# Binding a surface built for DNA

A DNA-binding protein poses an awkward problem for a binder. The site here is crowded with arginines and lysines, so it invites negative charge. Between those charges lie a tyrosine, several greasy side chains and stretches of exposed backbone, which ask for shape and well-placed hydrogen bonds. How should a small helical protein divide its residues among these demands?

The target is a DNA-binding protein from Ruminococcus, possibly one domain of it. The binder is a 93-residue minibinder. Structures and outcomes alike are computed, not measured: each effect comes from comparing the interface scores that a structure prediction model gives to the designs.

Target sequence: MASKSVRKPFRKYPDIVTITQVCEMLGISRNYAYALVKQGKIARLDLGRIIRVTKASVVELHEKSQRPTEDFPV

Starting binder sequence: SILKMFDILFNFVDTFKDKKIKKIMKDHLKKLKKEAKKSKDAEERADLLYAFGIDFASKDAFKKYPEYKKYSKKLTDFYDKYPDKIEEAFKNQ

In silico complex, binder last:
Amino acid sequence: MASKSVRKPFRKYPDIVTITQVCEMLGISRNYAYALVKQGKIARLDLGRIIRVTKASVVELHEKSQRPTEDFPV
Amino acid sequence: SILKMFDILFNFVDTFKDKKIKKIMKDHLKKLKKEAKKSKDAEERADLLYAFGIDFASKDAFKKYPEYKKYSKKLTDFYDKYPDKIEEAFKNQ
């Protein structure tokens, strides 16, 4: 079973990503990626005016949208 | 270019009827554009353009001045109307 296979395609990305990288990871538009930040659906670092997002939050969002059939409880 | 998108956004905000919100937003946008002019990073320039809309969509802003909610919606519509133009401007920097 490849329980972490979803995360492996993202191994090349750093732990902290730019919006361009979010677009690449999720296959979404820049406008949509910034909307995810505005809605708090991906975790923005408090770095002032630049926008940096944790890779973990992007992966988590991706996993929530593509979870396999429930195969175990917590 | 992203700087041209700042000008288009500035003109859009200039049509807002609430004088207080218009002044606050225009002043903030001028600051963001000034920083974008100094930046050599295309990513940072795009971040600054979009940060404008994000800054005025916070819960703290809405608590301080509820009318921000109306204008934040107008800003969302602006970004939704020009996604291809903004992307083209990003790629051409």

Helix 3 of the binder does most of the touching, with help from helices 2 and 5. Each round tests one or more swaps on the best design so far, the parent.

## Helix 5 beside N31

What happens if a proline on helix 5 becomes alanine? The swap is P83A, and P83 only grazes the target's N31. The calculation favors the change, so A83 is carried forward into the parent. Alanine now rests against N31, and the binder's Y50 gains a hydrogen bond to the same residue. Proline is an awkward fit in a helix, so its removal may let this stretch settle better.

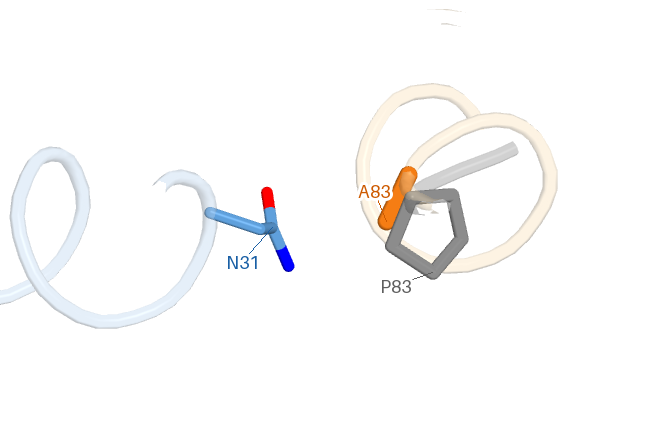
P83A beside the target's N31, with the old side chain in gray, the new one in orange and the target in blue. Throughout, dashed lines are the polar contacts of just the one model drawn; the text counts only contacts that most of the models share.

## Helix 3 against the arginine-rich loop

Can tryptophan bring more surface to the middle of helix 3? This round combines E43D, D47W and D55W. E43 packs on the target's T18, hydrogen-bonds to T20 and to the backbone of I19 and T20, and pairs with R30. D47 is just as busy: its side chain hydrogen-bonds to Y34 and to the backbone of I51 and forms a salt bridge with R52, while its own backbone also bonds to Y34. D55 lies near R44 with little contact. The trio is predicted to be strongly deleterious, and the parent stays. The model finds no placement it trusts, perhaps because tryptophan cannot replace D47's negative charge, though the three swaps cannot be separated.

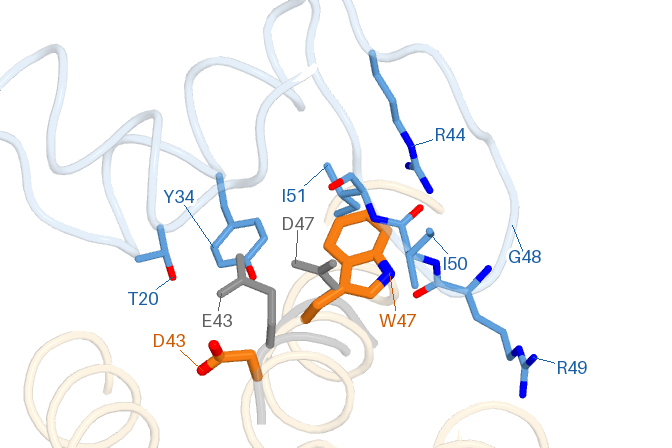
E43D and D47W laid onto the parent's pose, near the target's T20, Y34, R49 and I51.

Would a charge serve better than grease over R49? L48E tests this alone, replacing a leucine that packs on that arginine. The swap is predicted to be roughly neutral, so L48 remains. E48 still covers R49 and adds a salt bridge, but Y50 loses its hydrogen bond to N31. Gains and losses may simply cancel.

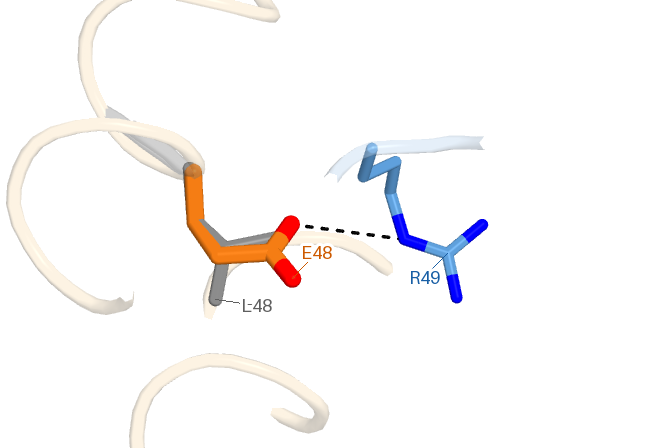
L48E at the target's R49.

Does the phenylalanine at the end of helix 5 need its ring? F90L arrives with F10L and K34N. F90 packs on the target's R30, while F10 and K34 have no steady contact with the target. The combination is a poorer predicted binder, and the parent is kept. Yet L90 still packs on R30, and the one listed loss is Y50's hydrogen bond to N31, which also vanished in the neutral round before. The contacts do not explain the drop.

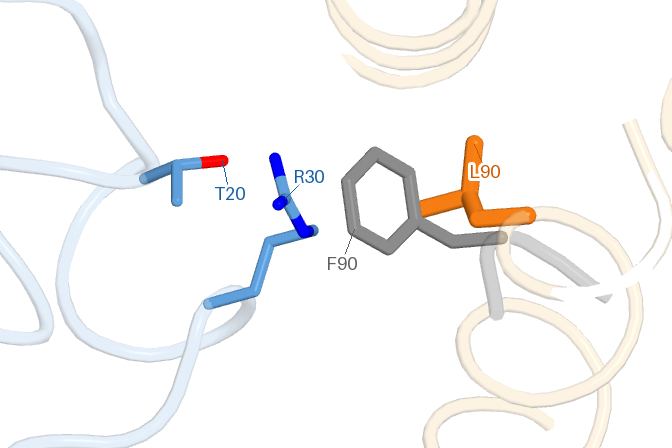
F90L near the target's R30 and T20.

Could position 47 work as a greasy contact instead? The swaps are D47I, L48Q and Y79W. D47 holds its network around Y34, I51 and R52, L48 covers R49, and Y79 brushes N31. Together they are expected to reduce affinity sharply, and the parent stands. The predicted complex loses its definition. Isoleucine can neither pair with R52 nor hydrogen-bond through its side chain, a likely contributor, although the other two swaps may share the blame.

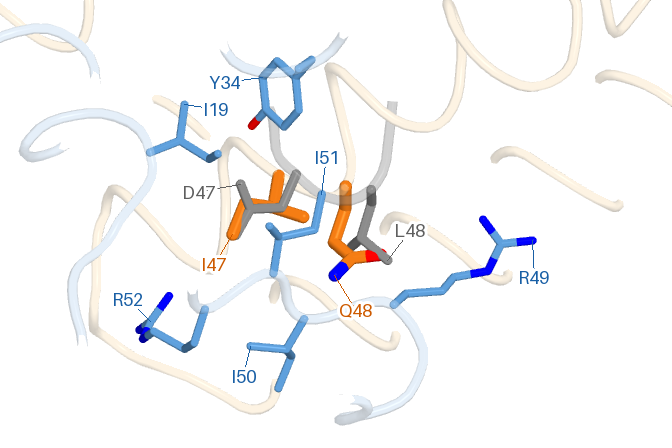
D47I and L48Q near the target's Y34, R49, I51 and R52.

## The tyrosine at position 50

How much side chain does the centre of helix 3 need? Here Y50V joins A57G and F90L. Y50 packs on the target's R30, N31 and Y34 and hydrogen-bonds to N31; A57 packs on K38, and F90 on R30. The calculation heavily disfavors the set, so nothing changes in the parent. No reliable pose emerges. Valine is much smaller than tyrosine and has no ring, which may leave this area poorly filled.

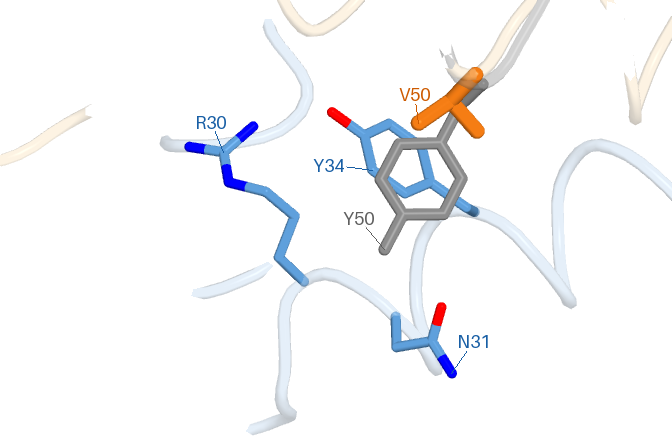
Y50V facing the target's R30, N31 and Y34.

Would a negative charge at position 50 suit the nearby arginine? Y50D is tried with E35P and F90W. Y50 and F90 have the roles just described, and E35 only skims R49. Binding is predicted to be badly impaired, and the parent survives. D50 touches only Y34, and W90 loses R30 altogether. D47 picks up a salt bridge with R30, but E44, A57 and T76 lose their contacts with I50 and K38. Aspartate may be too short to cover what tyrosine covers, though proline in helix 2 could also do harm.

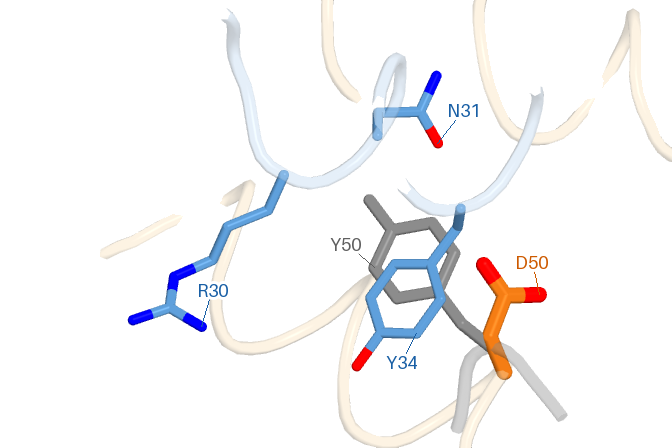
Y50D facing the target's R30, N31 and Y34.

## D47 and its neighbors

What does position 47 do when it is changed alone? D47F leaves the rest of the parent untouched and replaces the aspartate that engages Y34, I51 and R52. It is a far poorer predicted binder, and D47 stays. The model again loses confidence in the pose. With no other swap involved, the penalty belongs to this position: phenylalanine brings bulk but neither charge nor a hydrogen-bonding side chain.

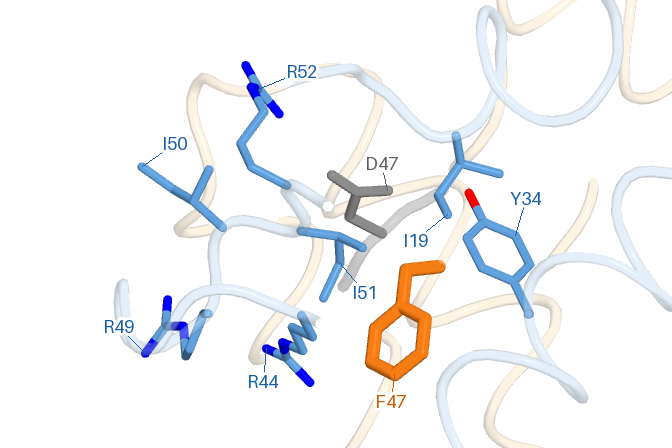
D47F near the target's Y34, I51 and R52.

Can position 47 turn greasy if the edges change too? D47I returns, now with E35Q and E87W. E35 barely meets R49, while E87 forms a salt bridge with R30. The trio is predicted to be severely deleterious, leaving the parent as it was. Once more there is no dependable pose. The lost charge at 47 is a plausible reason, but E87W removes a second acid, so the effect is shared.

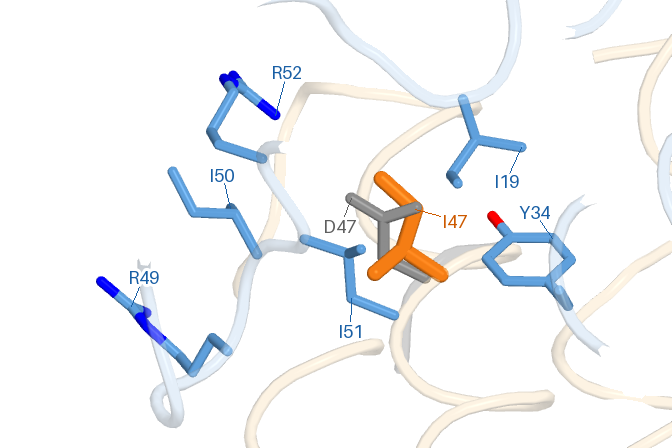
D47I laid onto the parent's pose, near the target's Y34, I51 and R52.

If the charge matters, will glutamate do? D47E comes with E44M and E87Q. In the parent, E44 pairs with R49 and packs on I50, and E87 pairs with R30. The calculation strongly disfavors this set as well, and the parent holds. E47 keeps the salt bridge with R52 and the packing on I51, but loses the hydrogen bonds to Y34 and to I51's backbone. M44 hardly meets I50, while Q87 keeps a hydrogen bond to R30. New contacts from S58 and K59 around K38 and Q39 do not compensate. Glutamate's extra length may spoil the fit, but three swaps moved at once.

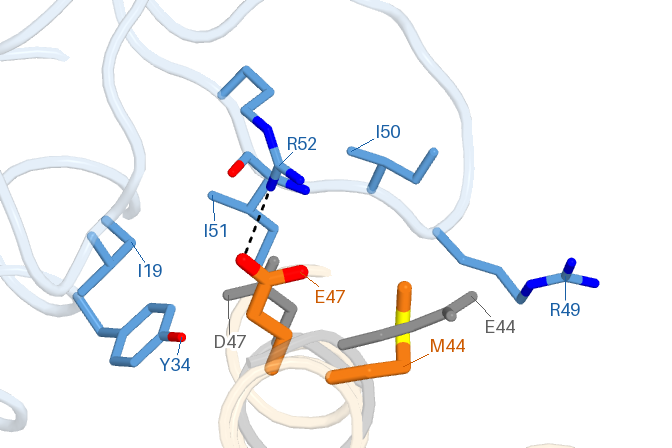
D47E and E44M near the target's Y34, R49, I50 and R52.

## Position 83 again

Does the alanine on helix 5 earn its place through its methyl group? A83G removes that group and its packing on N31. The result is predicted to be about neutral, and alanine stays. G83 has no steady contact, and both Y50's hydrogen bond to N31 and A57's packing on K38 disappear. The methyl contact seems to matter little, which hints that losing proline was the useful part of the earlier swap.

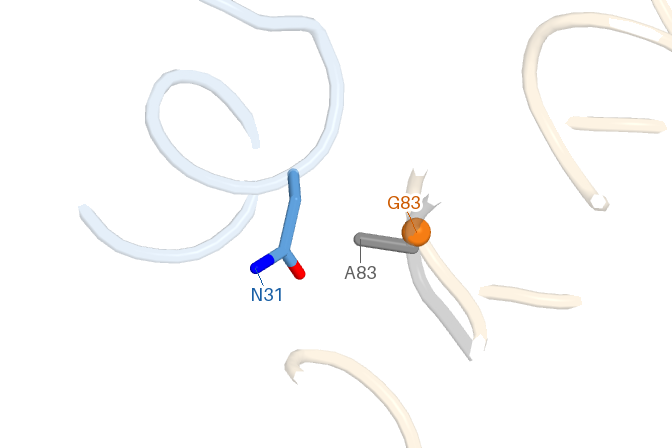
A83G beside the target's N31.

## Reaching for R44 and K38

Can quiet positions on helix 3 be put to work? A51Q, G53D and Y79F are made together. A51 has no steady contact, G53 barely reaches K38, and Y79 brushes N31. The set is expected to enhance affinity, and all three swaps join the parent. Q51 hydrogen-bonds to R44 and packs on R49, D53 forms a salt bridge with K38, and F79 sits much as Y79 did. I54 and A57 give up some packing. The new acid beside a lysine is a natural explanation, but the credit belongs to the group.

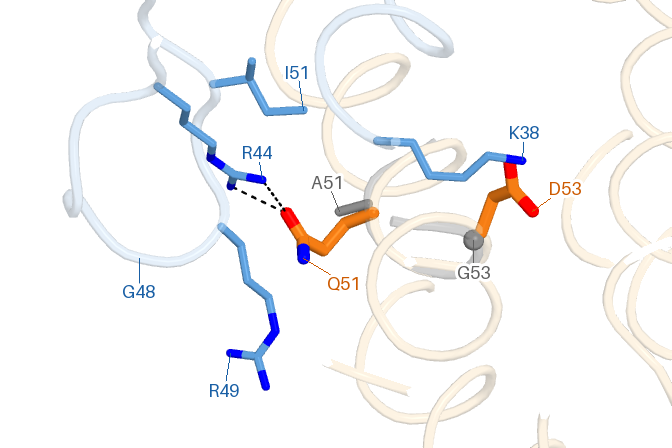
A51Q and G53D near the target's K38, R44 and R49.

Would a shorter amide at 51 and a leucine at 50 fit as well? The swaps are K31W, Y50L and Q51N. K31 has no steady contact, Y50 hydrogen-bonds to N31 and packs on N31 and Y34, and Q51 has its new contacts. Binding is predicted to be greatly impaired, and the parent remains. N51 keeps the bond to R44 and adds one to R49's backbone, so its contacts look healthy. L50, however, touches only Y34, and E87 trades its salt bridge with R30 for packing. Losing the aromatic ring at 50 is a reasonable suspect.

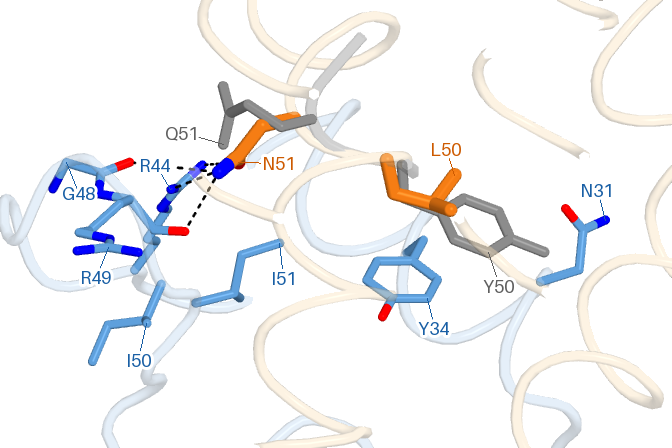
Y50L and Q51N near the target's N31, Y34, R44 and R49.

## The edges of the interface

Is E87's salt bridge with R30 essential? E87V removes it in a single swap. The calculation sees little difference, so E87 stays. V87 has no steady contact, and T76 and A83 lose theirs with K38 and N31, while the backbone of F79 gains a hydrogen bond to N31. E43 also pairs with R30 in the parent, which may soften the loss.

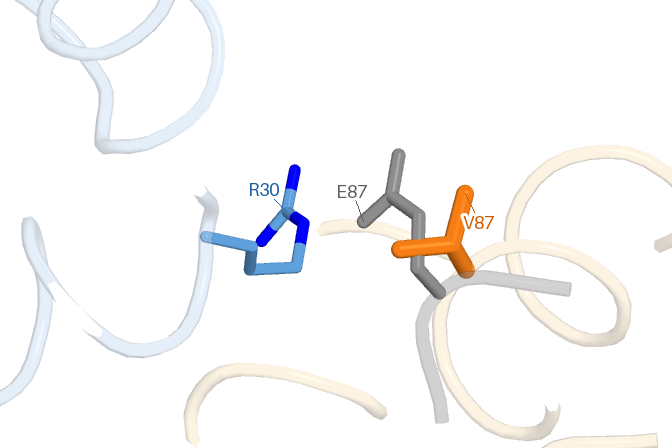
E87V near the target's R30.

Does a polar side chain help at position 57? A57N replaces an alanine that just brushes K38. The effect is predicted to be close to neutral, and A57 is retained. N57 touches K38 no more than before, and T76 loses its hydrogen bond there. An uncharged side chain has little special to offer a lysine.

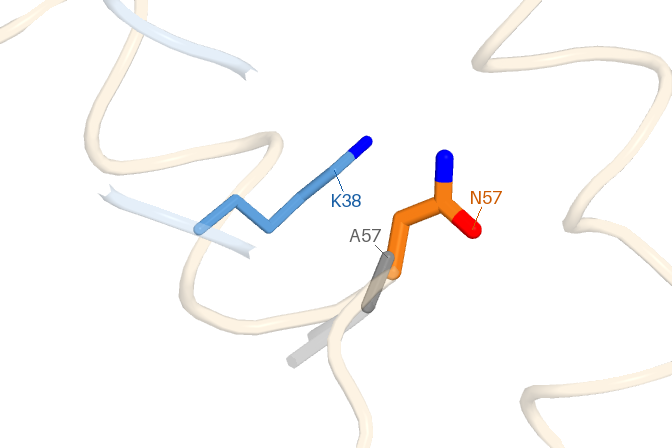
A57N beside the target's K38.

## Rings and hydroxyls on helix 3

Can phenylalanine stand in for tyrosine at 50? Y50F is combined with L48F and K59L. Y50 bonds to N31 and packs on N31 and Y34, L48 packs on R49, and K59 has no steady contact. The trio is a poorer predicted binder, and the parent stays. F50 packs on R30, N31 and Y34, and F48 still covers R49. The hydroxyl's bond to N31 is gone, but neutral rounds lost it too, so the contacts leave the cause open.

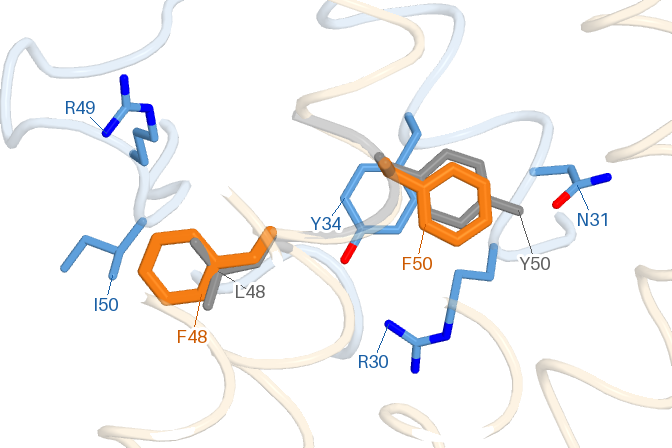
L48F and Y50F near the target's R30, N31, Y34 and R49.

Could a new hydrogen bond nearby rescue leucine at 50? Y50L returns with A46S and D53T. A46 barely meets R30 and Y34, and D53 holds its salt bridge with K38. The set is predicted to be strongly deleterious and is not carried forward. S46 does hydrogen-bond to R30 and Y34, and T53 to K38, but T53 has no charge to offer. L50 again reaches only Y34, consistent with a need for a ring, though D53T may contribute.

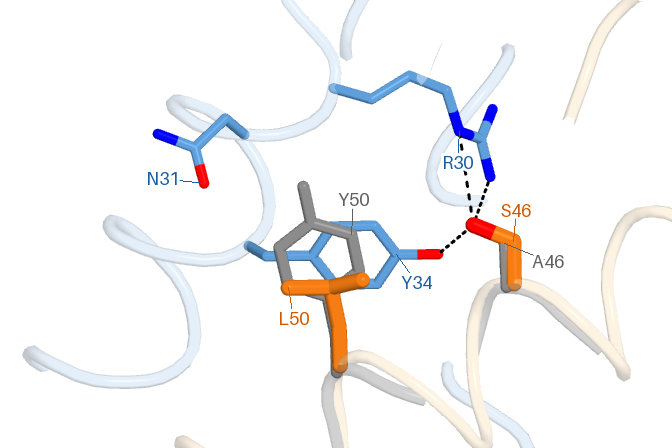
A46S and Y50L near the target's R30, N31 and Y34.

## From G48 to R52

Should position 51 be polar or greasy? Q51M is a lone swap that gives up the hydrogen bond to R44. It is predicted to make almost no difference, and Q51 is kept. M51 packs on G48, R49, I50 and I51, while I54 and S58 gain contacts with V37 and K38. Greasy contact may be an even trade for the polar one.

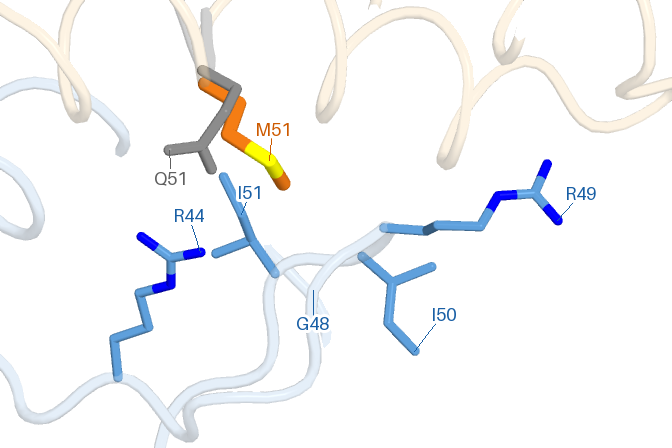
Q51M near the target's R44, R49, I50 and I51.

Does glutamate at 47 fare better in different company? D47E now comes with L48A and A57F. D47 has its full network, L48 packs on R49, and A57 grazes K38. The combination is expected to reduce affinity severely, and the parent is unchanged. E47 keeps its backbone bond to Y34 and its salt bridge with R52, but its side chain loses Y34 and I51's backbone. A48 no longer reaches R49, F57 adds nothing, and E43 loses part of its hold on T18 and I19. The longer acid may again fit poorly, but the swaps are not separated.

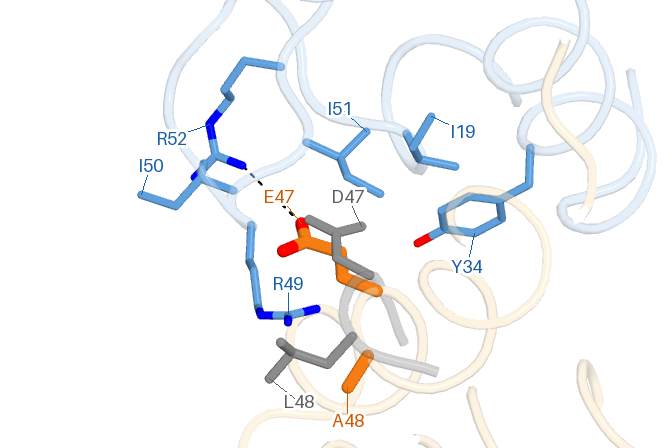
D47E and L48A near the target's Y34, R49, I51 and R52.

## What this target wants

The best design overall is the parent from that round, carrying P83A, A51Q, G53D and Y79F. It is a far better predicted binder than the starting design.

Final binder sequence: SILKMFDILFNFVDTFKDKKIKKIMKDHLKKLKKEAKKSKDAEERADLLYQFDIDFASKDAFKKYPEYKKYSKKLTDFFDKYADKIEEAFKNQ

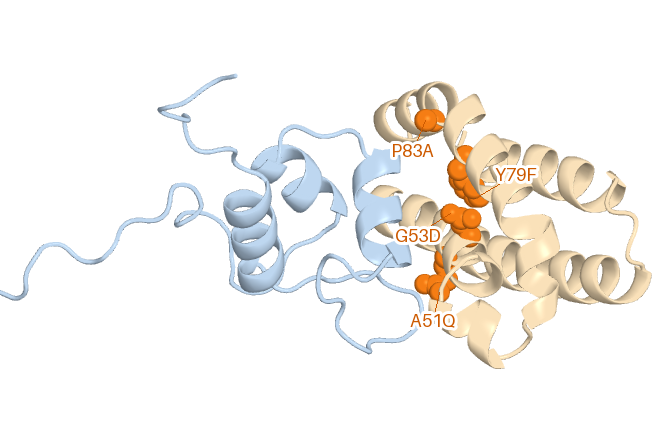
The whole final complex, with the target in pale blue, the binder in pale orange and the side chains that differ from the start as orange spheres.

The predictions favor a binder that is acidic at chosen points and aromatic at the centre. Position 47 carries the clearest lesson. Aspartate matches R52's charge while bonding to Y34 and to I51's backbone; phenylalanine alone is heavily penalized, and every set with tryptophan, isoleucine or glutamate there also falls far behind. Position 50 appears to want a ring: sets with valine, aspartate or leucine do much worse, and the set with phenylalanine loses less, though none was tested alone.

Elsewhere there is more freedom. Position 48 accepts leucine or glutamate over R49, and 51 accepts glutamine or methionine. Position 83 suits alanine or glycine better than proline. Position 87 can lose its acid alone at little predicted cost, and 57 tolerates asparagine. An acid at 53, facing K38, belongs to a favored set but is unproven by itself. E43 has a rich network worth keeping, though its only swap came in company. Above all, the predictions advise against trading D47's compact charge for bulk, grease or extra length.